# Shaping a minibinder against a helix-turn-helix regulator

An exposed leucine, prolines and tyrosines offer a binder something greasy to cover, but at this site they lie among amides and acids that need polar partners once water is displaced. That was the problem posed by a helix-turn-helix transcriptional regulator from Natrialbaceae, or possibly one domain of it.

Target sequence: MTVAETERSTSWSDLSSFQRDVLEAIAHLESSSEESYGLAIQNRLEEHYSDVNPPRLYQNLDALIADGLLERSELDGRTNSYTLTSDARELLEESVHRRAEACGLEVTSTDGGDQ

Starting 66-residue minibinder: SLEELESLIDQYARAIRKYEKNQEYVKNFDEPDEKMSPANIAEYDHQLIREIAYYKRKIIEYLASQ

Folding the sequences together gives this model.
Amino acid sequence: MTVAETERSTSWSDLSSFQRDVLEAIAHLESSSEESYGLAIQNRLEEHYSDVNPPRLYQNLDALIADGLLERSELDGRTNSYTLTSDARELLEESVHRRAEACGLEVTSTDGGDQ
Amino acid sequence: SLEELESLIDQYARAIRKYEKNQEYVKNFDEPDEKMSPANIAEYDHQLIREIAYYKRKIIEYLASQ
Repeated sequence: MTVAETERSTSWSDLSSFQRDVLEAIAHLESSSEESYGLAIQNRLEEHYSDVNPPRLYQNLDALIADGLLERSELDGRTNSYTLTSDARELLEESVHRRAEACGLEVTSTDGGDQ
Repeated sequence: SLEELESLIDQYARAIRKYEKNQEYVKNFDEPDEKMSPANIAEYDHQLIREIAYYKRKIIEYLASQ
């Protein structure tokens, strides 16, 4: 056995729908070069959810950190920022590829696919 | 445009509603080990106050520019 494939890492199927949406919301903030703090994440989620419970959001942020999918860091002014780890980015990218294949779409071409 | 003003007013009102709801959570908060820590409550409250002030200012700037 030459490689252990994330045997203690959280898989996509282990995540709740809410946790997946939290990761996606943070990815959106990062891609927009916005600071990813609790209120910002909540506002992003509320584009899809009618109401987001702040206690539940923060509980899930902590759980995702414990799973190695998020890192917490301090911003100036005593606000915490939440960023995706490389593991979280890989889970999100894999999910996109699975959905694209199911729909018959191409997300990224490895050979410069001209078709 | 009127769409921009409507969006600002909506965001201002939503921020105020969240602030009021957070005050309600603070009054009823009694499970720090599974909900929000006091530090997270304070951080969230601080961000709400800043957001309310931001959207209020944007509305005023828009109206002054008309």

Every structure and binding verdict here came from computational prediction, not measurement. Each candidate was made from the best design so far, the incumbent, and compared with it. Mutations always refer to the binder, and target residues are labelled as such.

## Candidate 1

K21F, K35F, E43Y and L48F together were predicted to be severely damaging. No reliable pose emerged. In helix 1, K21 had formed a salt bridge with target D51, while loop residue K35 had grazed target P55. In helix 2, E43 had hydrogen-bonded to target N80 and L48 had rested on target L39. Four aromatic rings may have crowded these spots, but none could be blamed individually.

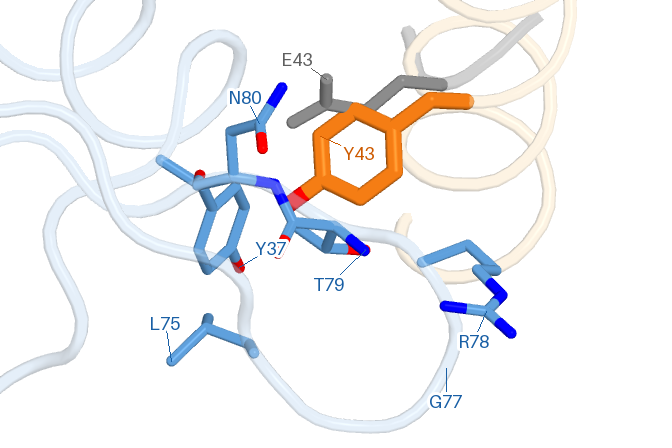
E43Y near target T79 and N80, with the old side chain gray, the new one orange and target residues blue. Here and below, any dashes link polar atoms that lie close in one sampled model; the text follows the consensus of the predictions, so the two can differ.

## Candidate 2

Y25N, E34R, M36L and N40H were predicted to be tolerated, with no clear gain. Loop residue L36 covered target P54, P55 and Y58 as methionine had. In helix 2, H40 stayed against target Y58 and added a hydrogen bond to target D62. Position 25 lost its packing on target P55, so gains and losses may have cancelled. The starting design remained the incumbent.

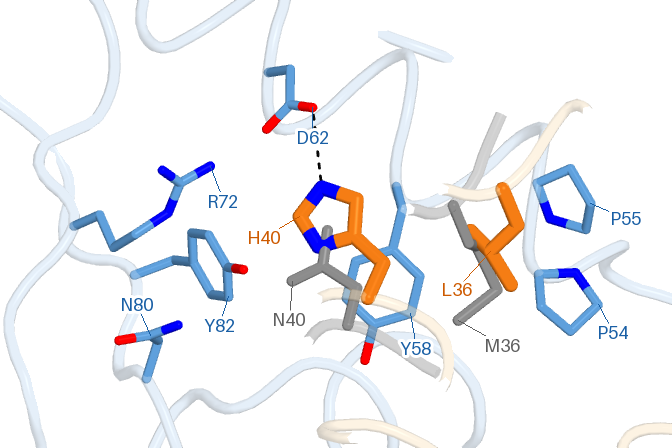
M36L and N40H with target P54, P55, Y58 and D62.

## Candidate 3

With R14G, K21R and L48M, predicted binding was sharply reduced. Glycine removed the side chain that had paired with target E46, and probably loosened helix 1. The other mutations were conservative, but without a trustworthy pose their effects were unknown.

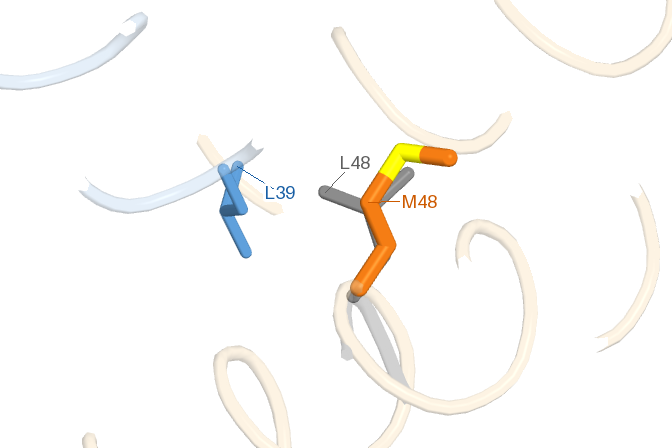
L48M beside target L39.

## Candidate 4

E34D and L48F were predicted to diminish binding, and the placement became uncertain. E34 had only brushed target Q59 from the loop, whereas L48 had packed on target L39. A rigid ring fitting poorly against that leucine was a plausible cause, though the shorter acid could have contributed.

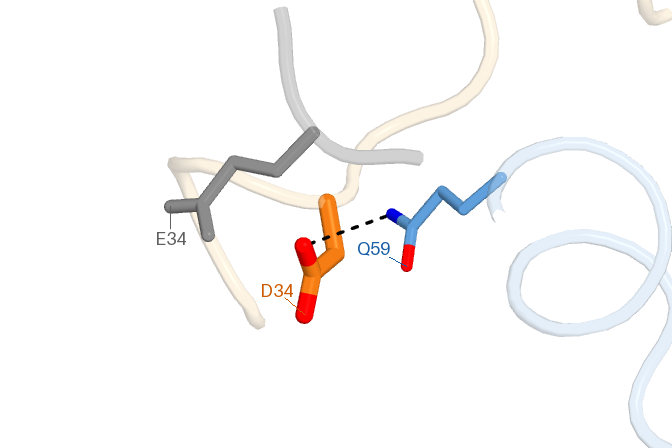
E34D near target Q59.

## Candidate 5

The combination of E34T, N40Y, Y44I and E51T was predicted to destabilize the complex greatly. Y44, in helix 2, had packed against target L39, Q42, P54 and Y58 and hydrogen-bonded to target Q42. Isoleucine offered neither its broad face nor its hydroxyl. Threonine probably also fell short of target N43, the hydrogen-bond partner of E51. No convincing pose was found.

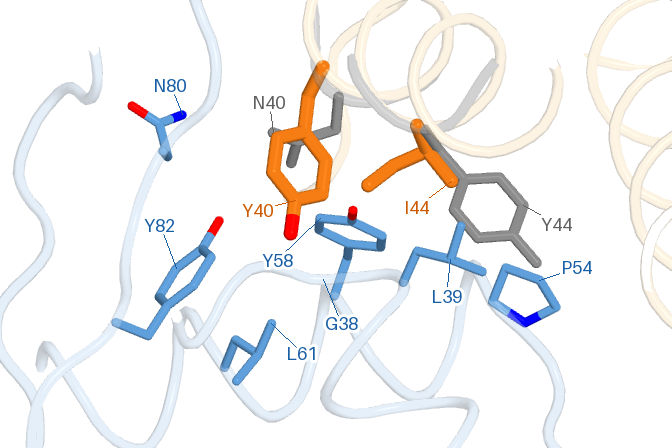
Y44I and N40Y with target L39, P54 and Y58.

## Candidate 6

After K18I and H46I, the modelled interaction got weaker and its geometry became doubtful. From helix 1, K18 had packed on target Q42, hydrogen-bonded to target N43 and formed a salt bridge with target E46. Isoleucine could supply neither polar bond. That seemed the likelier cost, since H46 had scarcely reached target T79.

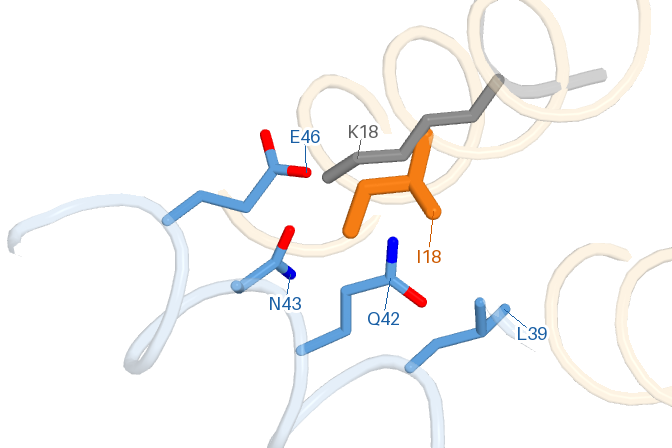
K18I beside target Q42, N43 and E46.

## Candidate 7

K18D with Y44L was predicted to be highly damaging. Aspartate put a negative charge where lysine had paired with target E46, while leucine gave up the ring and the hydrogen bond to target Q42. Either could have accounted for the lack of a dependable pose.

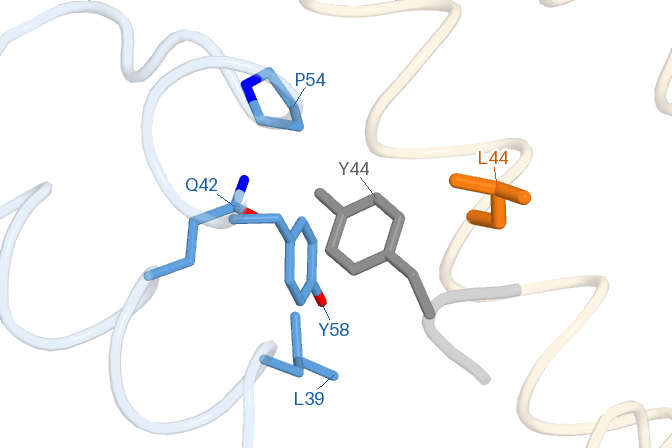
Y44L among target L39, Q42, P54 and Y58.

## Candidate 8

Predicted binding was reduced by M36V, N40D, Y44W and L48T. The pose was unreliable, leaving only inferences. Valine and threonine shortened side chains that had covered the target's prolines and leucine, and aspartate brought an acid toward target D62. Tryptophan kept position 44 aromatic but changed its shape and hydrogen-bond geometry.

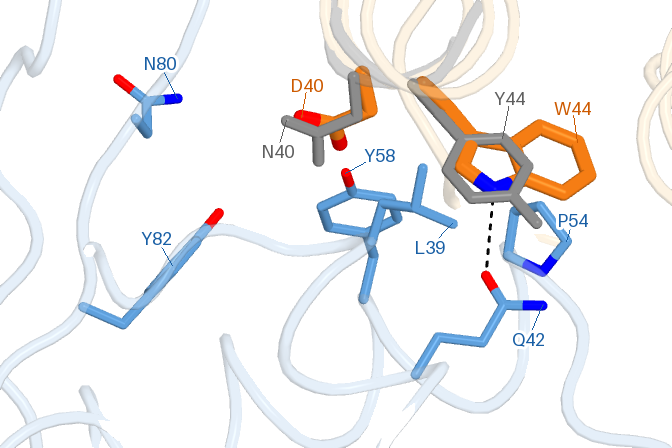
Y44W and N40D with target Q42, P54 and Y58.

## Candidate 9

L8F and E34A were predicted to be advantageous. The contacts did not explain why: helix 1 position 8 had no steady target partner before or after, and position 34 merely lost its faint contact with target Q59. An effect on the binder's own fold was possible. Both mutations were carried forward in the new incumbent.

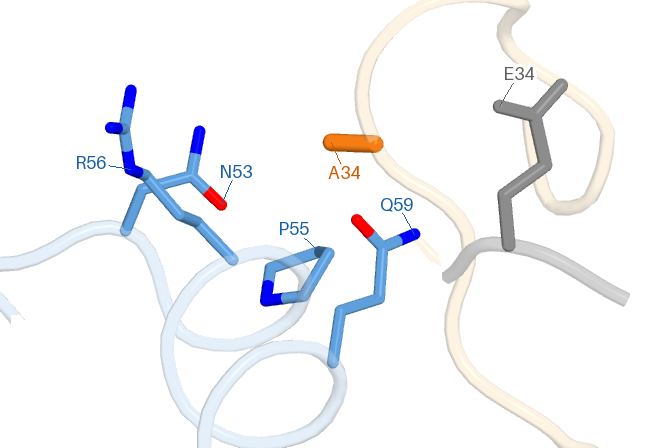
E34A near target P55 and Q59.

## Candidate 10

N40W and Q47Y were predicted to diminish binding drastically. In helix 2, N40 had lain against target Y58, and Q47 had packed on target Y37 and L39 while hydrogen-bonding to the latter's backbone. Large rings may not have fitted where these amides sat, and no credible pose was obtained.

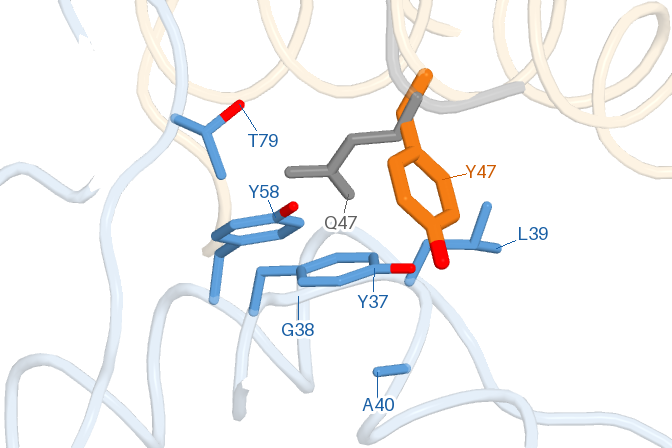
Q47Y near target Y37, G38 and L39.

## Candidate 11

The modelled interaction got much weaker with R14H, D33E, N40Y and E43K. Histidine was poorly suited to maintaining the salt bridge with target E46. Lysine could not accept hydrogen bonds from target N80 as E43 could, and position 40 again carried a large ring. The uncertain pose left these explanations unresolved.

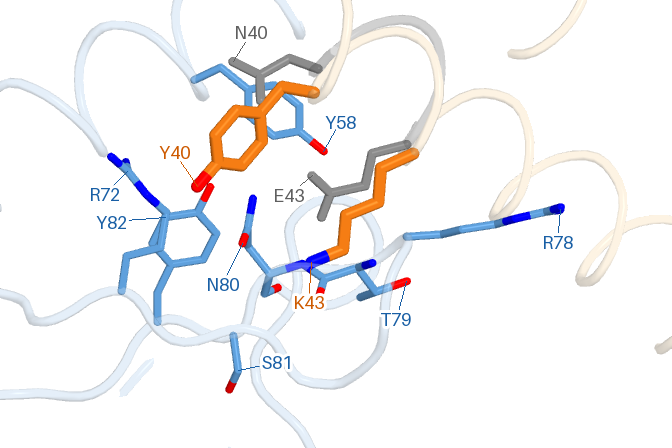
E43K and N40Y with target Y58, T79 and N80.

## Candidate 12

Q47N and R50Y were predicted to boost binding. The shorter amide kept its packing and hydrogen-bonded to the backbones of both target G38 and L39. Further along helix 2, Y50 lightly touched target Y37, where arginine had made no steady contact.

Neighbours shifted too. E43 gave up contacts with target T79 and the target N80 backbone, but gained packing on target Y58 and a hydrogen bond to target Y82. H46 bonded to target T79. The helix may have seated better, though neither mutation was tested alone. This candidate became the incumbent.

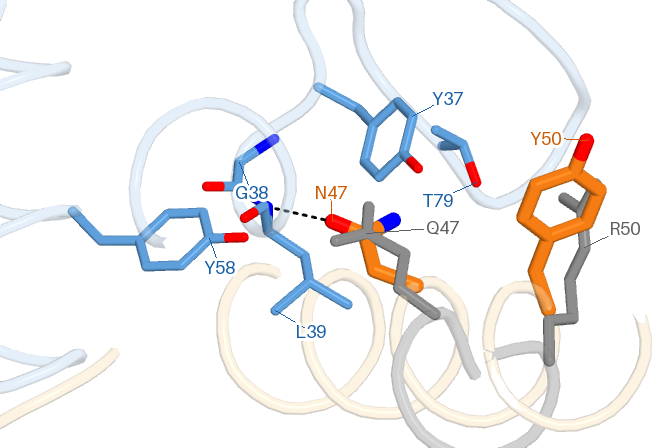
Q47N and R50Y with target Y37, G38 and L39.

## Candidate 13

A34I and L48N were predicted to destabilize the complex markedly. Yet I34 gained packing on target P55, R56 and Q59, and N48 still touched target L39. Setting a polar amide against that leucine may have been costly, or the bulkier loop residue may have displaced its neighbours: K35 left target P55 and E51 lost its packing on target Y37. New contacts did not guarantee a better prediction.

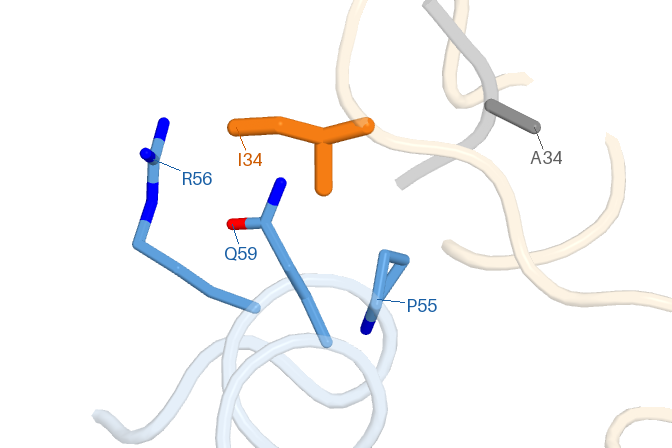
A34I beside target P55, R56 and Q59.

## Candidate 14

With D10R, F29Y, A39E and N40Q, predicted binding was improved. Q40 stayed on target Y58 and, being longer than asparagine, reached target D62 with a hydrogen bond. Loop residue Y29 grazed target P55, while R10 and E39 had no steady partners. Elsewhere, R14 gained packing on target N43, and Y25 and K35 lost proline contacts.

The new bond was an attractive explanation, although H40 had made one in candidate 2 without a net gain. All four mutations entered the incumbent.

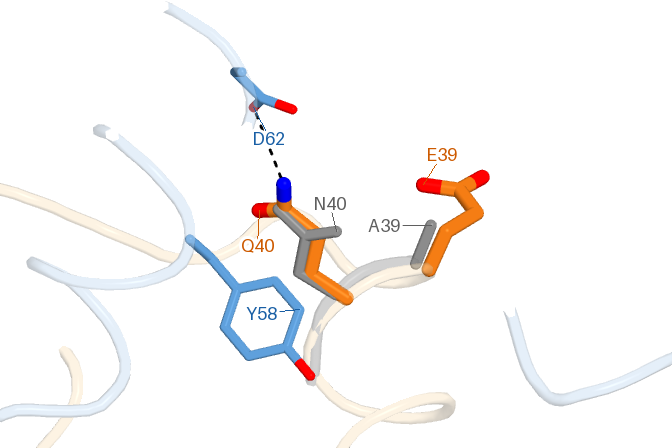
N40Q and A39E with target Y58 and D62.

## Candidate 15

E43F, Y50L and E51R were predicted to be very damaging, leaving no reliable pose. By then E43 hydrogen-bonded to target Y58, N80 and Y82, which phenylalanine could not do. E51 had bonded to target Y37 and N43, and arginine replaced that acceptor with a donor. Leucine also removed the ring resting on target Y37.

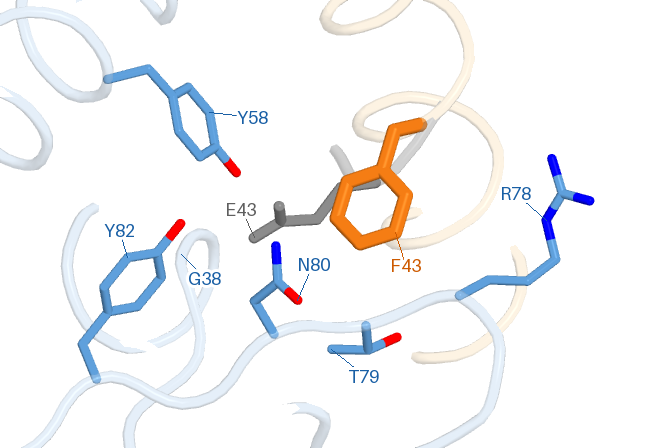
E43F among target Y58, N80 and Y82.

## Candidate 16

H46L and Y54K left predicted binding essentially unchanged. Leucine lost the histidine's hydrogen bond to target T79 and only skimmed target R78, while K54, in helix 2, brushed target Y37. New hydrogen bonds from N47 to target T79 and from Y50 to target E35 may have compensated. The incumbent was retained.

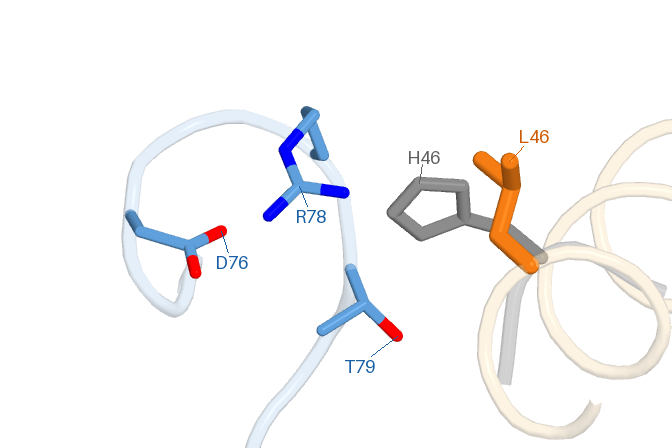
H46L beside target R78 and T79.

## Candidate 17

Predicted binding fell steeply with R14Y, A34D and L48V, and the pose was doubtful. In the incumbent, R14 had packed on target N43, A34 had settled against target P55 and Q59, and L48 had covered target L39. A stiff ring, a charge beside proline and a shorter hydrophobe could each have spoiled that fit.

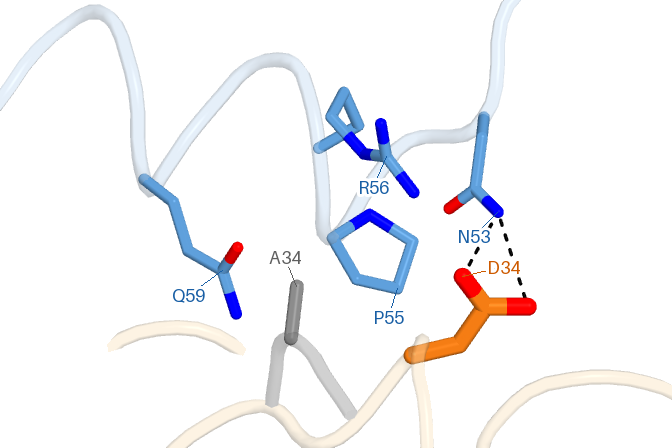
A34D near target P55 and Q59.

## Candidate 18

K21E, N22H and M36L were predicted to stabilize the complex. E21 gave up the salt bridge with target D51, its neighbour H22 made no steady contact, and L36 preserved the packing on target P54, P55 and Y58. H46 switched its hydrogen bond from target T79 to the target R78 backbone, and K18 lost one to target Q42. These contacts did not clearly explain the gain, but all three mutations were kept.

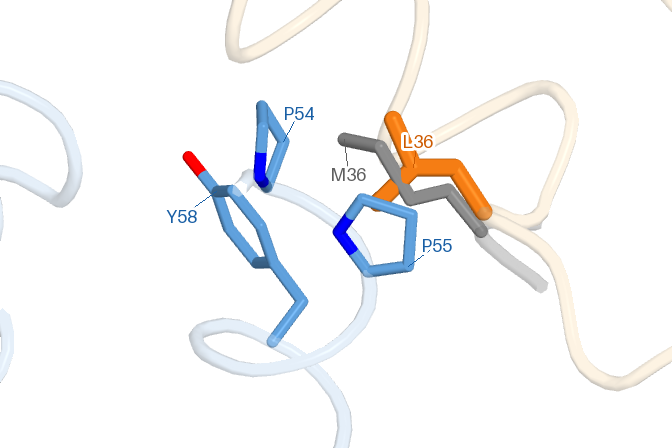
M36L against target P54, P55 and Y58.

## What the predictions favor

Candidate 18 was the best design overall, with a confidently modelled interface and predicted binding far better than the start.

Final sequence: SLEELESFIRQYARAIRKYEEHQEYVKNYDEPDAKLSPEQIAEYDHNLIYEIAYYKRKIIEYLASQ

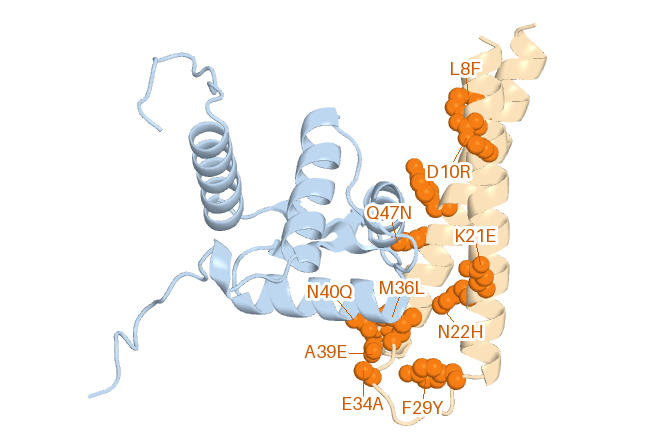
The final complex, with the target pale blue, the binder pale orange and side chains differing from the start shown as orange spheres.

Because mutations always came in groups, each preference was an inference. The predictions favored a nonpolar core: Y44 spanning target L39, Q42, P54 and Y58, L48 on target L39, and leucine or methionine at position 36 over the target's prolines. Every candidate that replaced Y44 or L48 fared worse.

Around that core, they favored polar groups of suitable length. These were Q40 reaching target D62, E43 bonding to target Y58, N80 and Y82, and N47 meeting the backbone of target G38 and L39. E51 bonded to target Y37 and N43, with Y50 also resting on target Y37. Helix 1 was best left with long, basic R14 and K18 near target N43 and E46. Position 46 was more forgiving, and the salt bridge from position 21 was dispensable.

The predictions argued against large aromatics at positions 40, 43, 47 and 48, against removing the charges at 14, 18, 43 and 51, and against adding bulk at position 34, where the best design had alanine, simply to gain contacts.